# Side-chain changes at a nanobody interface with a Sphingobium head-tail adaptor protein

The target is the head-tail adaptor protein from Sphingobium.

Target sequence: MKSGPRHDLIVIERATITRNPYNEPVETWTEYCREYAAVYYGNGTEQREAAQTQASQVASFEVLANSKTRTISVTDRISFGGGLWDIRSVAPIGRDGVKINAVRAAA

Starting nanobody, numbered sequentially along the chain: EVQLVESGGGLVQPGGSLTLSCAASGFIYNNRVMAWYRQAPGKKRELVAYINGGGEALYMDSVKGRFTISRDNAKNSVYLQMNSLRAEDTAVYYCAKTSRFSEELSESSFDYWGQGTLVTVSS

Structure prediction before any mutation:
Amino acid sequence: MKSGPRHDLIVIERATITRNPYNEPVETWTEYCREYAAVYYGNGTEQREAAQTQASQVASFEVLANSKTRTISVTDRISFGGGLWDIRSVAPIGRDGVKINAVRAAA
Amino acid sequence: EVQLVESGGGLVQPGGSLTLSCAASGFIYNNRVMAWYRQAPGKKRELVAYINGGGEALYMDSVKGRFTISRDNAKNSVYLQMNSLRAEDTAVYYCAKTSRFSEELSESSFDYWGQGTLVTVSS
């Protein structure tokens, strides 16, 4: 993949349920990995379809393949652009890349 | 639109077992918390168990070791295996799901609720 488009840092987060100091349940999201990504926003048609499915924005994140990015799953989430993103699918791009299709989580 | 439908409730003797199922339809995010709550007559609705998208679970103390929550993301379903049932487990059991990310997992965090399934534990 070209180095120029991958200039946006994204954070992949993974969740655990823990208890806080008051013994109350908390879902804690911690960094699994951080990667420079090429970010491609969906076109108007894709964003309209996402709105009909209660999603606000659609994007693809392309990152280099490595031992961590190959293990990203649909149960992880992305922190990027001041928002959180639900992962819809993860697929390889040739030998060297990973494409993550995501939908911005509702505020 | 999201709908949650519980099933598997019924009448069972003390010491018995039941499996509750909750099927979700519509648009579902795999990384949301799902939970079982229960409400006995005249009492407040109380948490039974939480499960996150990765399958990690947390239980109220009174059911720990007797109940097991699990999920099948491919079927958009969550389950509650209830063993060693006691009379005090008699309640309407509700399936619930969060719609957004929340660090505090309280009853108000859950935006989607099923209609409930009755479990009666009686000799």

Every structure and every effect on binding described here is predicted by computation rather than measured.

## CDR3 and the target strands

In round 1, F101E is predicted to weaken binding. The binder's Phe101 rests against target Trp29, Arg77, Leu84, Asp86 and Ala105, whereas the glutamate variant cannot be placed reliably on the target. Losing the ring and bringing a negative charge toward Asp86 are both plausible causes. The starting design remains the running best.

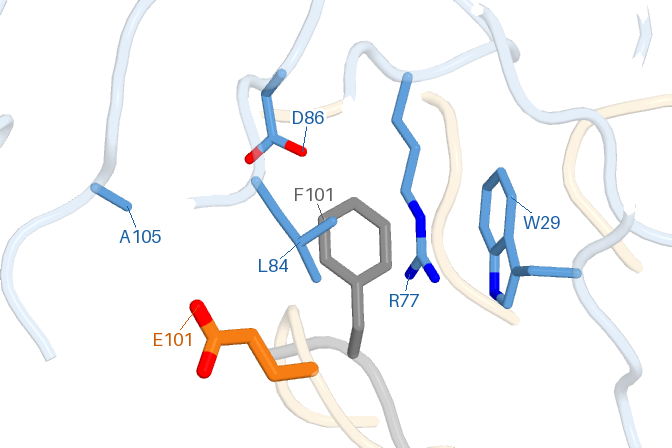
F101E, with the old side chain in gray, the new one in orange, and target Trp29, Arg77, Leu84, Asp86 and Ala105 in blue. Here and below, any dashes link polar atoms that lie close in one sampled model; some don't hold up in repeat predictions, and the text doesn't count them.

Round 2 tests L105I, which is predicted to be neutral. Both residues touch target Pro25 and form a backbone-to-backbone hydrogen bond with it, although isoleucine gives up leucine's contact with target Glu27. In this variant, binder Glu104 also lies near the like charge of target Glu24. Leu105 is retained.

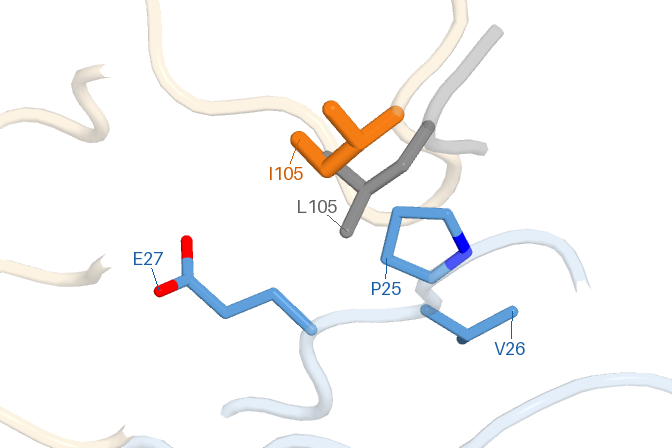
L105I beside target Pro25, Val26 and Glu27.

E104L, in round 3, is predicted to boost binding greatly. Binder Glu104 only grazes target Pro25, while leucine packs against target Glu24, and the neighboring binder Leu105 gains a contact with target Ile17. The likely benefit is twofold: an acid is removed from an acidic neighborhood, and a nonpolar group can lie along the carbon portion of Glu24. This variant becomes the running best.

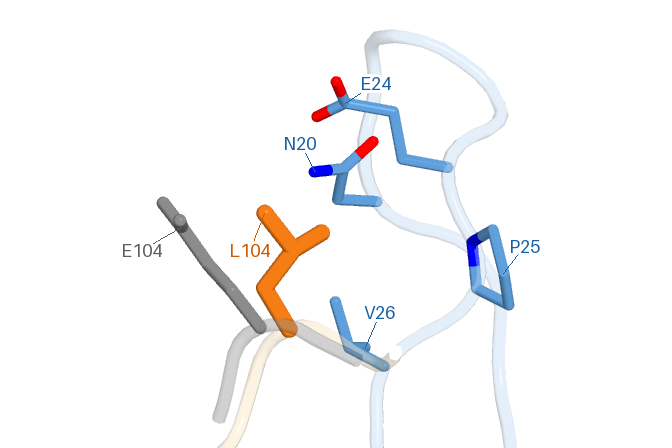
E104L with target Asn20, Glu24, Pro25 and Val26.

## The surface around target Asp86

In round 4, the CDR1 change N31R is predicted to be harmful. Binder Asn31 contacts target Trp29 and Thr75 and hydrogen-bonds to both Asp86 and the backbone of Asp76. Arginine touches target Val74 and Thr75 but makes neither bond, and binder Asn30 loses its own contact with Val74. A short amide seems to fit here in a way that a long cation cannot, even with an acid nearby. Asn31 stays.

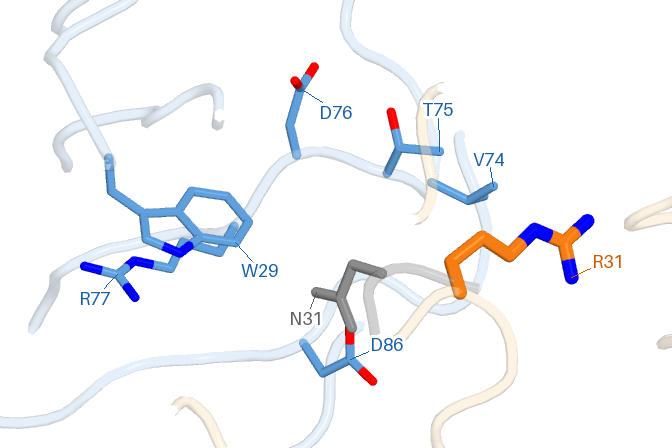
N31R among target Trp29, Val74, Thr75, Asp76 and Asp86.

Round 5 combines Y29L+L105I and is predicted to diminish binding sharply. In the running best, binder Tyr29 lies against target Asp86 and binder Leu105 against target Ile17 and Pro25; the variant has no dependable bound arrangement. Because L105I is neutral in the starting design, suspicion falls on Y29L or on the combination. Neither change is kept.

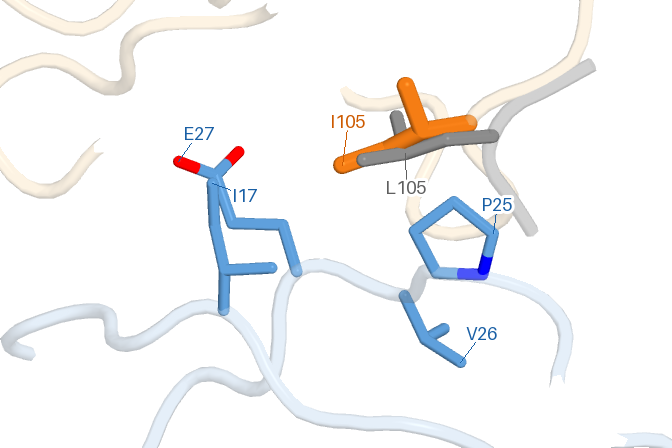
L105I near target Ile17, Pro25, Val26 and Glu27.

Y29W is predicted to be harmless in round 6. The binder's new tryptophan preserves tyrosine's contact with target Asp86 and extends to Arg88 and Val103. There appears to be room for a larger ring, but the added contact brings no clear advantage, so the running best keeps Tyr29.

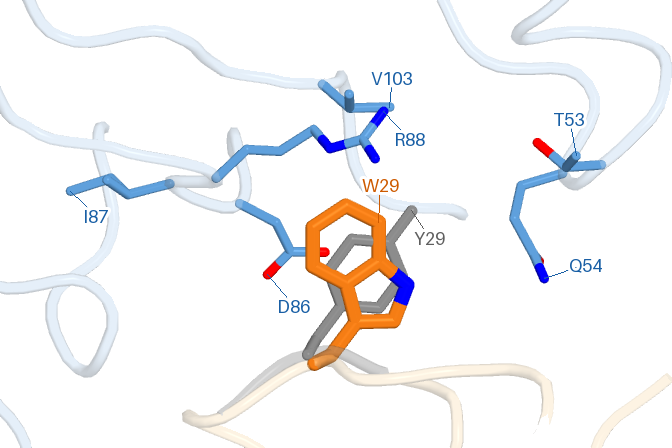
Y29W with target Asp86, Ile87, Arg88 and Val103.

With Y29V+Y50I in round 7, the nanobody is less likely to bind, by the model. Valine loses tyrosine's hold on target Asp86 and finds no lasting partner, while binder Asn30 and Asn31 lose their packing against the target. In CDR2, Ile50 keeps tyrosine's contact with target Pro25 and adds Ile17. The losses cluster in CDR1, suggesting that valine is too short to support this loop, although the two changes are not tested separately. Both are dropped.

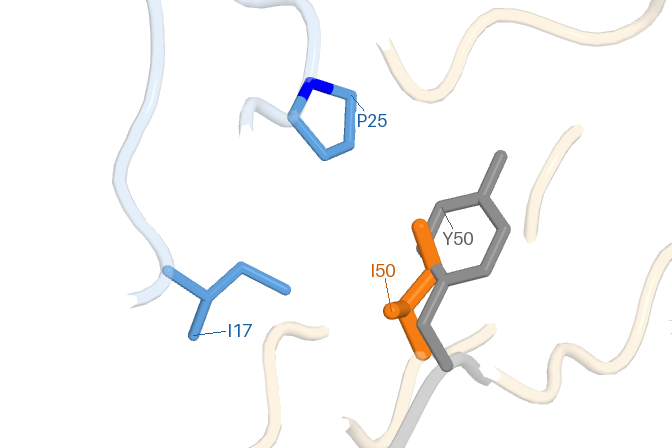
Y50I beside target Ile17 and Pro25.

Round 8 introduces F101Y, which is predicted to strengthen binding. Like phenylalanine, tyrosine sits against target Trp29, Arg77, Leu84 and Ala105, but a simple contact with Asp86 becomes a hydrogen bond. The added hydroxyl probably serves the acid at the edge of this site while the ring preserves the packing. Tyr101 joins Leu104 in the running best.

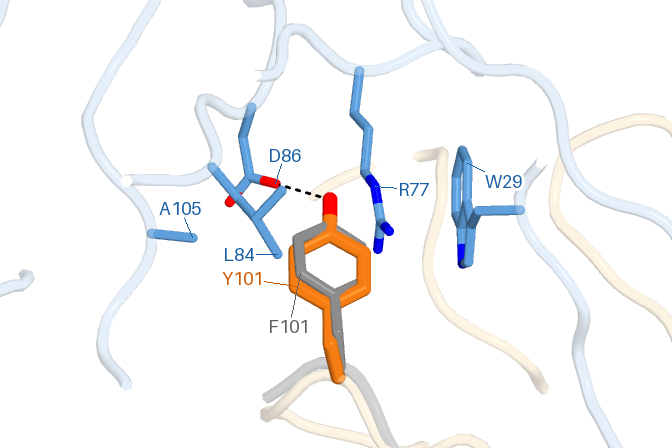
F101Y among target Trp29, Arg77, Leu84, Asp86 and Ala105.

## CDR3 along target Glu24 to Glu27

In round 9, S102D+L104E is predicted to be strongly deleterious. Binder residue 102 only brushes target Glu27, whether it is serine or aspartate. At binder position 104, leucine's packing against target Glu24 gives way to a close approach of two negative charges. Repulsion there would agree with round 3, and the added aspartate may contribute as well. The pair is discarded.

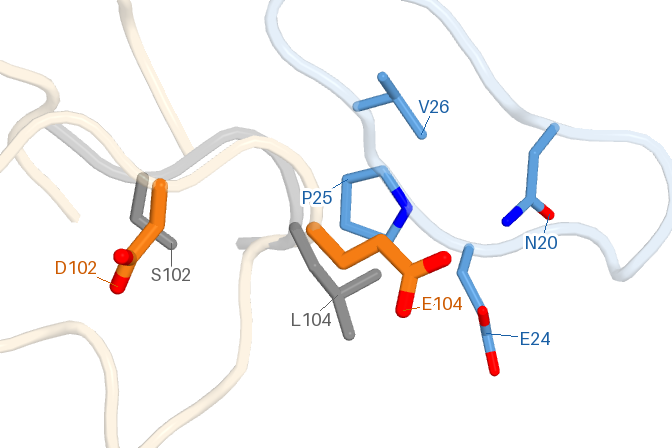
S102D+L104E with target Asn20, Glu24, Pro25 and Val26.

L104S, in round 10, is predicted to diminish binding. Serine lacks leucine's contact with target Glu24 and scarcely reaches Pro25. Since an uncharged residue also falls short, leucine probably contributes packing of its own beyond the removal of an acid. Leu104 stays.

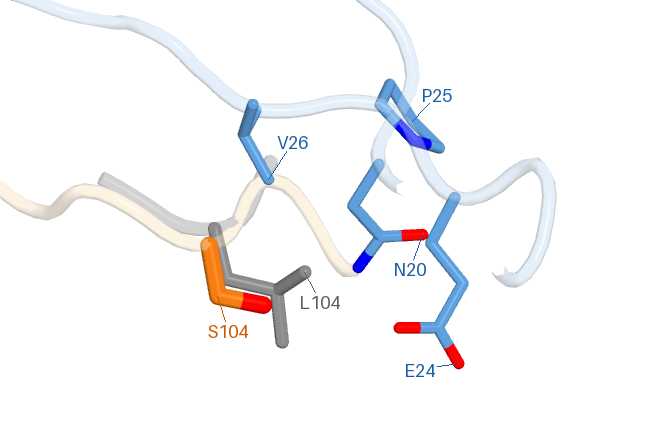
L104S near target Asn20, Glu24, Pro25 and Val26.

Round 11 makes the change E103D, predicted to be neutral. Either acid hydrogen-bonds through its backbone to the backbone of target Glu27, which may explain why shortening the side chain matters little. The running best keeps Glu103.

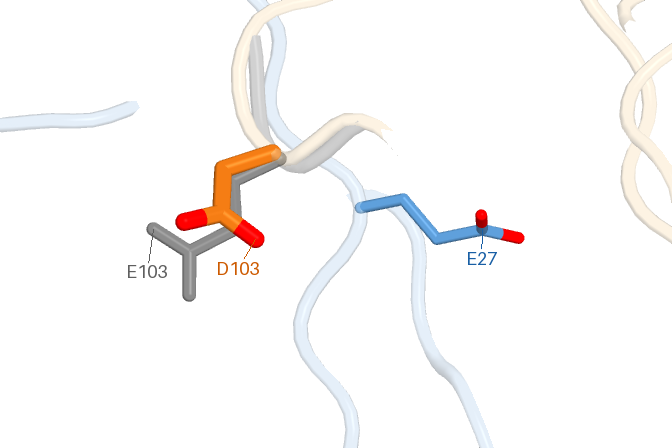
E103D beside target Glu27.

## CDR1 and CDR2

In round 12, N31T+N52Y is predicted to weaken binding severely. The running best has binder Asn31 hydrogen-bonded to target Asp76 and Asp86, and binder Asn52 against target Ile17. No trustworthy pose emerges for the variant. Threonine may fail to reproduce the amide's bonds, or tyrosine may crowd the CDR2 contact, but this round cannot distinguish the two. Neither is carried forward.

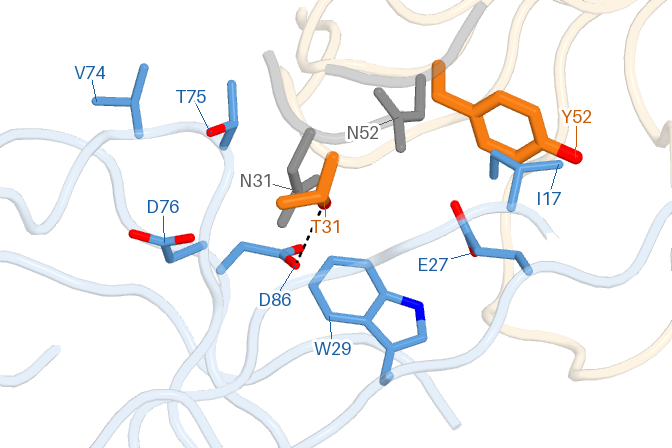
N31T+N52Y with target Ile17, Glu27, Trp29, Thr75, Asp76 and Asp86.

E56D is predicted to be harmless in round 13. Aspartate, like glutamate, touches target Thr16 and hydrogen-bonds to the backbone of Ile17, so this CDR2 position appears to accept either length of acid. Glu56 is retained.

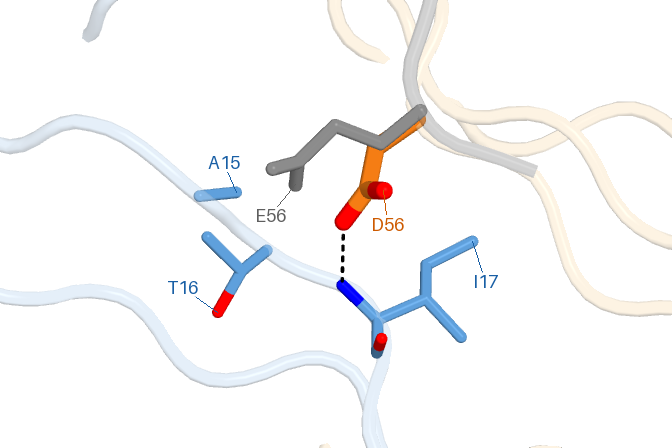
E56D alongside target Ala15, Thr16 and Ile17.

Round 14 pairs Y29R+N52I, and the result is predicted to be beneficial. Arginine maintains tyrosine's packing against target Asp86 and adds a salt bridge to it, along with a hydrogen bond to the backbone of target Arg104. Where binder Asn52 touches only target Ile17, isoleucine spans Ala15, Thr16, Ile17 and Glu27. Binder Phe27 also gains a contact with target Val103. Charge pairing and broader nonpolar packing could each help, and neither change can be credited alone. Both enter the running best.

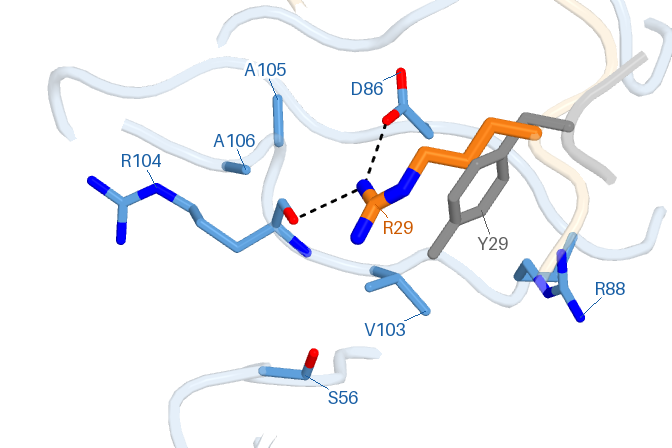
Y29R with target Asp86, Arg88, Val103 and Arg104.

## Contacts across the three loops

In round 15, G53A+L105K is predicted to be very harmful. Binder Gly53 lies just within reach of target Thr75, while binder Leu105 covers target Ile17 and Pro25 and bonds to the Pro25 backbone. The variant cannot be positioned with confidence. Lysine may be poorly suited to that nonpolar patch, and alanine may restrict a backbone shape that glycine allows, but their shares are unresolved. The running best is unchanged.

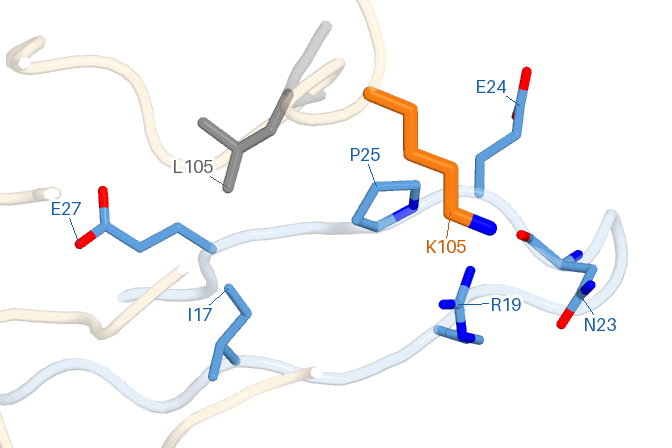
L105K, with the variant laid onto the earlier design's pose, near target Ile17, Arg19, Glu24, Pro25 and Glu27.

G26L+N31K, in round 16, leaves the nanobody much less likely to bind, by the model. Binder position 26 has no persistent target contact before or after. Lys31, like arginine earlier, touches target Val74 and Thr75 but forfeits asparagine's hydrogen bonds. Binder Phe27 also leaves target Arg88 and Val103, and binder Ile28 loses its backbone bond to Arg88. New CDR2 contacts apparently cannot offset this loosening of CDR1, and both changes are rejected.

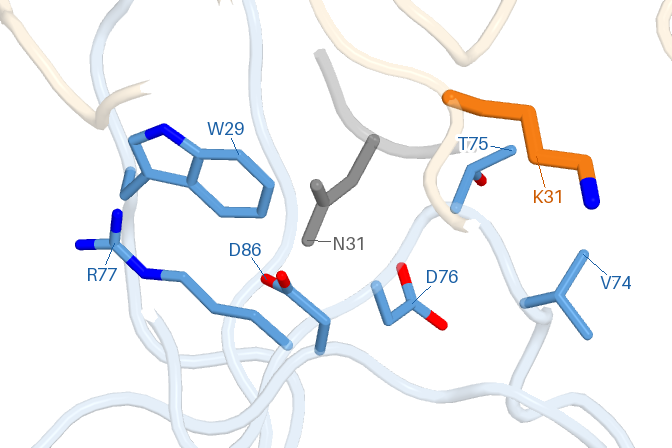
N31K among target Trp29, Val74, Thr75, Asp76 and Asp86.

Round 17 tests Y59F+Y101K, which is predicted to diminish binding greatly. Lysine holds none of Tyr101's contacts, and binder Phe59 lacks the hydrogen bond that Tyr59 makes to target Arg19. That bond uses the binder's backbone and needs no hydroxyl, so its loss suggests a shifted pose, as do contacts lost by binder Phe27, Ile28 and Arg29. Removal of the ring at 101 is a plausible cause, consistent with round 1, though it is not isolated here. Both tyrosines stay.

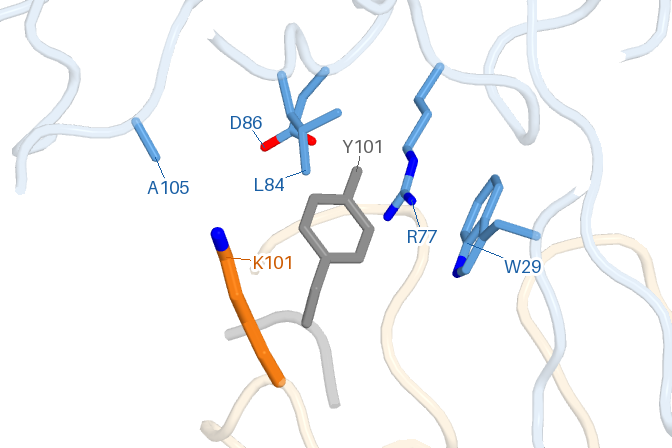
Y101K with target Trp29, Arg77, Leu84, Asp86 and Ala105.

In round 18, N31T alone is predicted to be strongly deleterious. Threonine sustains none of asparagine's packing or hydrogen bonds, and binder Phe27 and Ile28 again release target Arg88. Gains elsewhere, including a salt bridge from binder Arg32 to target Glu27, do not compensate. A small polar side chain thus seems insufficient without the amide's geometry, and this change could account for much of the loss in round 12. Asn31 is kept.

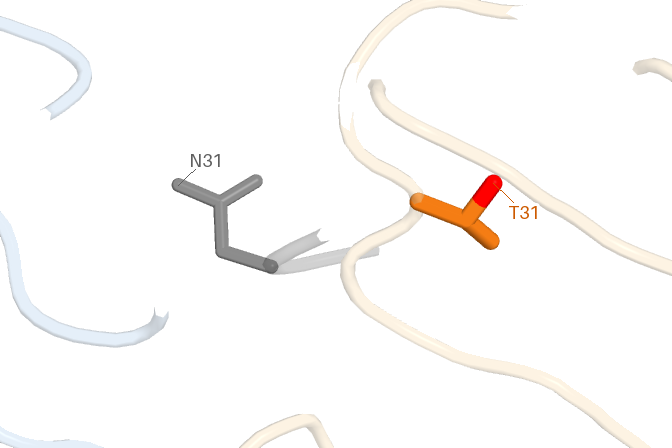
N31T, with the old binder laid onto the new pose.

## The whole interface

The overall best design is the one from round 14, carrying Y29R+N52I+F101Y+E104L. It is predicted to bind far better than the starting nanobody, and its interface is modelled with confidence.

Final sequence: EVQLVESGGGLVQPGGSLTLSCAASGFIRNNRVMAWYRQAPGKKRELVAYIIGGGEALYMDSVKGRFTISRDNAKNSVYLQMNSLRAEDTAVYYCAKTSRYSELLSESSFDYWGQGTLVTVSS

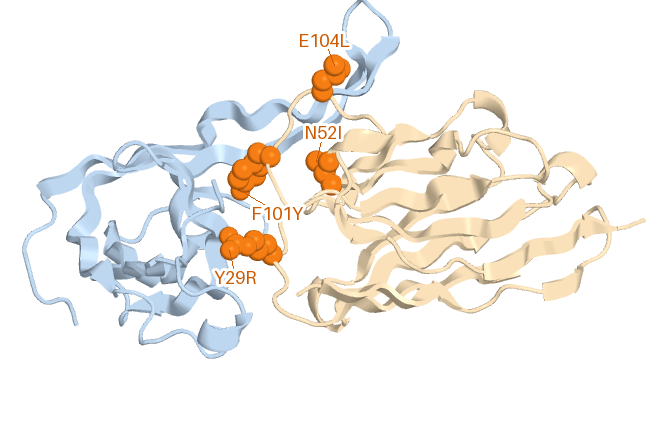
The whole final complex, with the target in pale blue, the binder in pale orange, and the side chains that differ from the start as orange spheres.

The predictions favor a binder that surrounds target Asp86 with complementary groups: hydrogen bonds from binder Asn31 and Tyr101, and salt bridges from binder Arg29 and Arg32. Position 31 appears to need asparagine, since every variant that replaces it fares worse. Position 101 favors an aromatic ring against target Trp29, Arg77, Leu84 and Ala105, preferably with tyrosine's hydroxyl. Binder position 29 accommodates long or aromatic side chains, with arginine favored in combination with Ile52.

Along target Ala15 to Glu27, the predictions favor nonpolar packing together with backbone hydrogen bonds. Binder Leu104 has the clearest support, while Ile52 and Leu105 cover target Ile17 and its surroundings. Conservative changes at binder positions 56, 103 and 105 are individually tolerated without gain.

The predictions argue against glutamate at binder position 101, glutamate or serine at 104, and arginine or threonine at 31. On the less direct evidence of paired changes, they also disfavor lysine at 31, 101 or 105 and leucine or valine at 29. Although this face of the target carries several acids, positive charge appears useful only where it reaches a partner without displacing an existing hydrogen bond or packed side chain.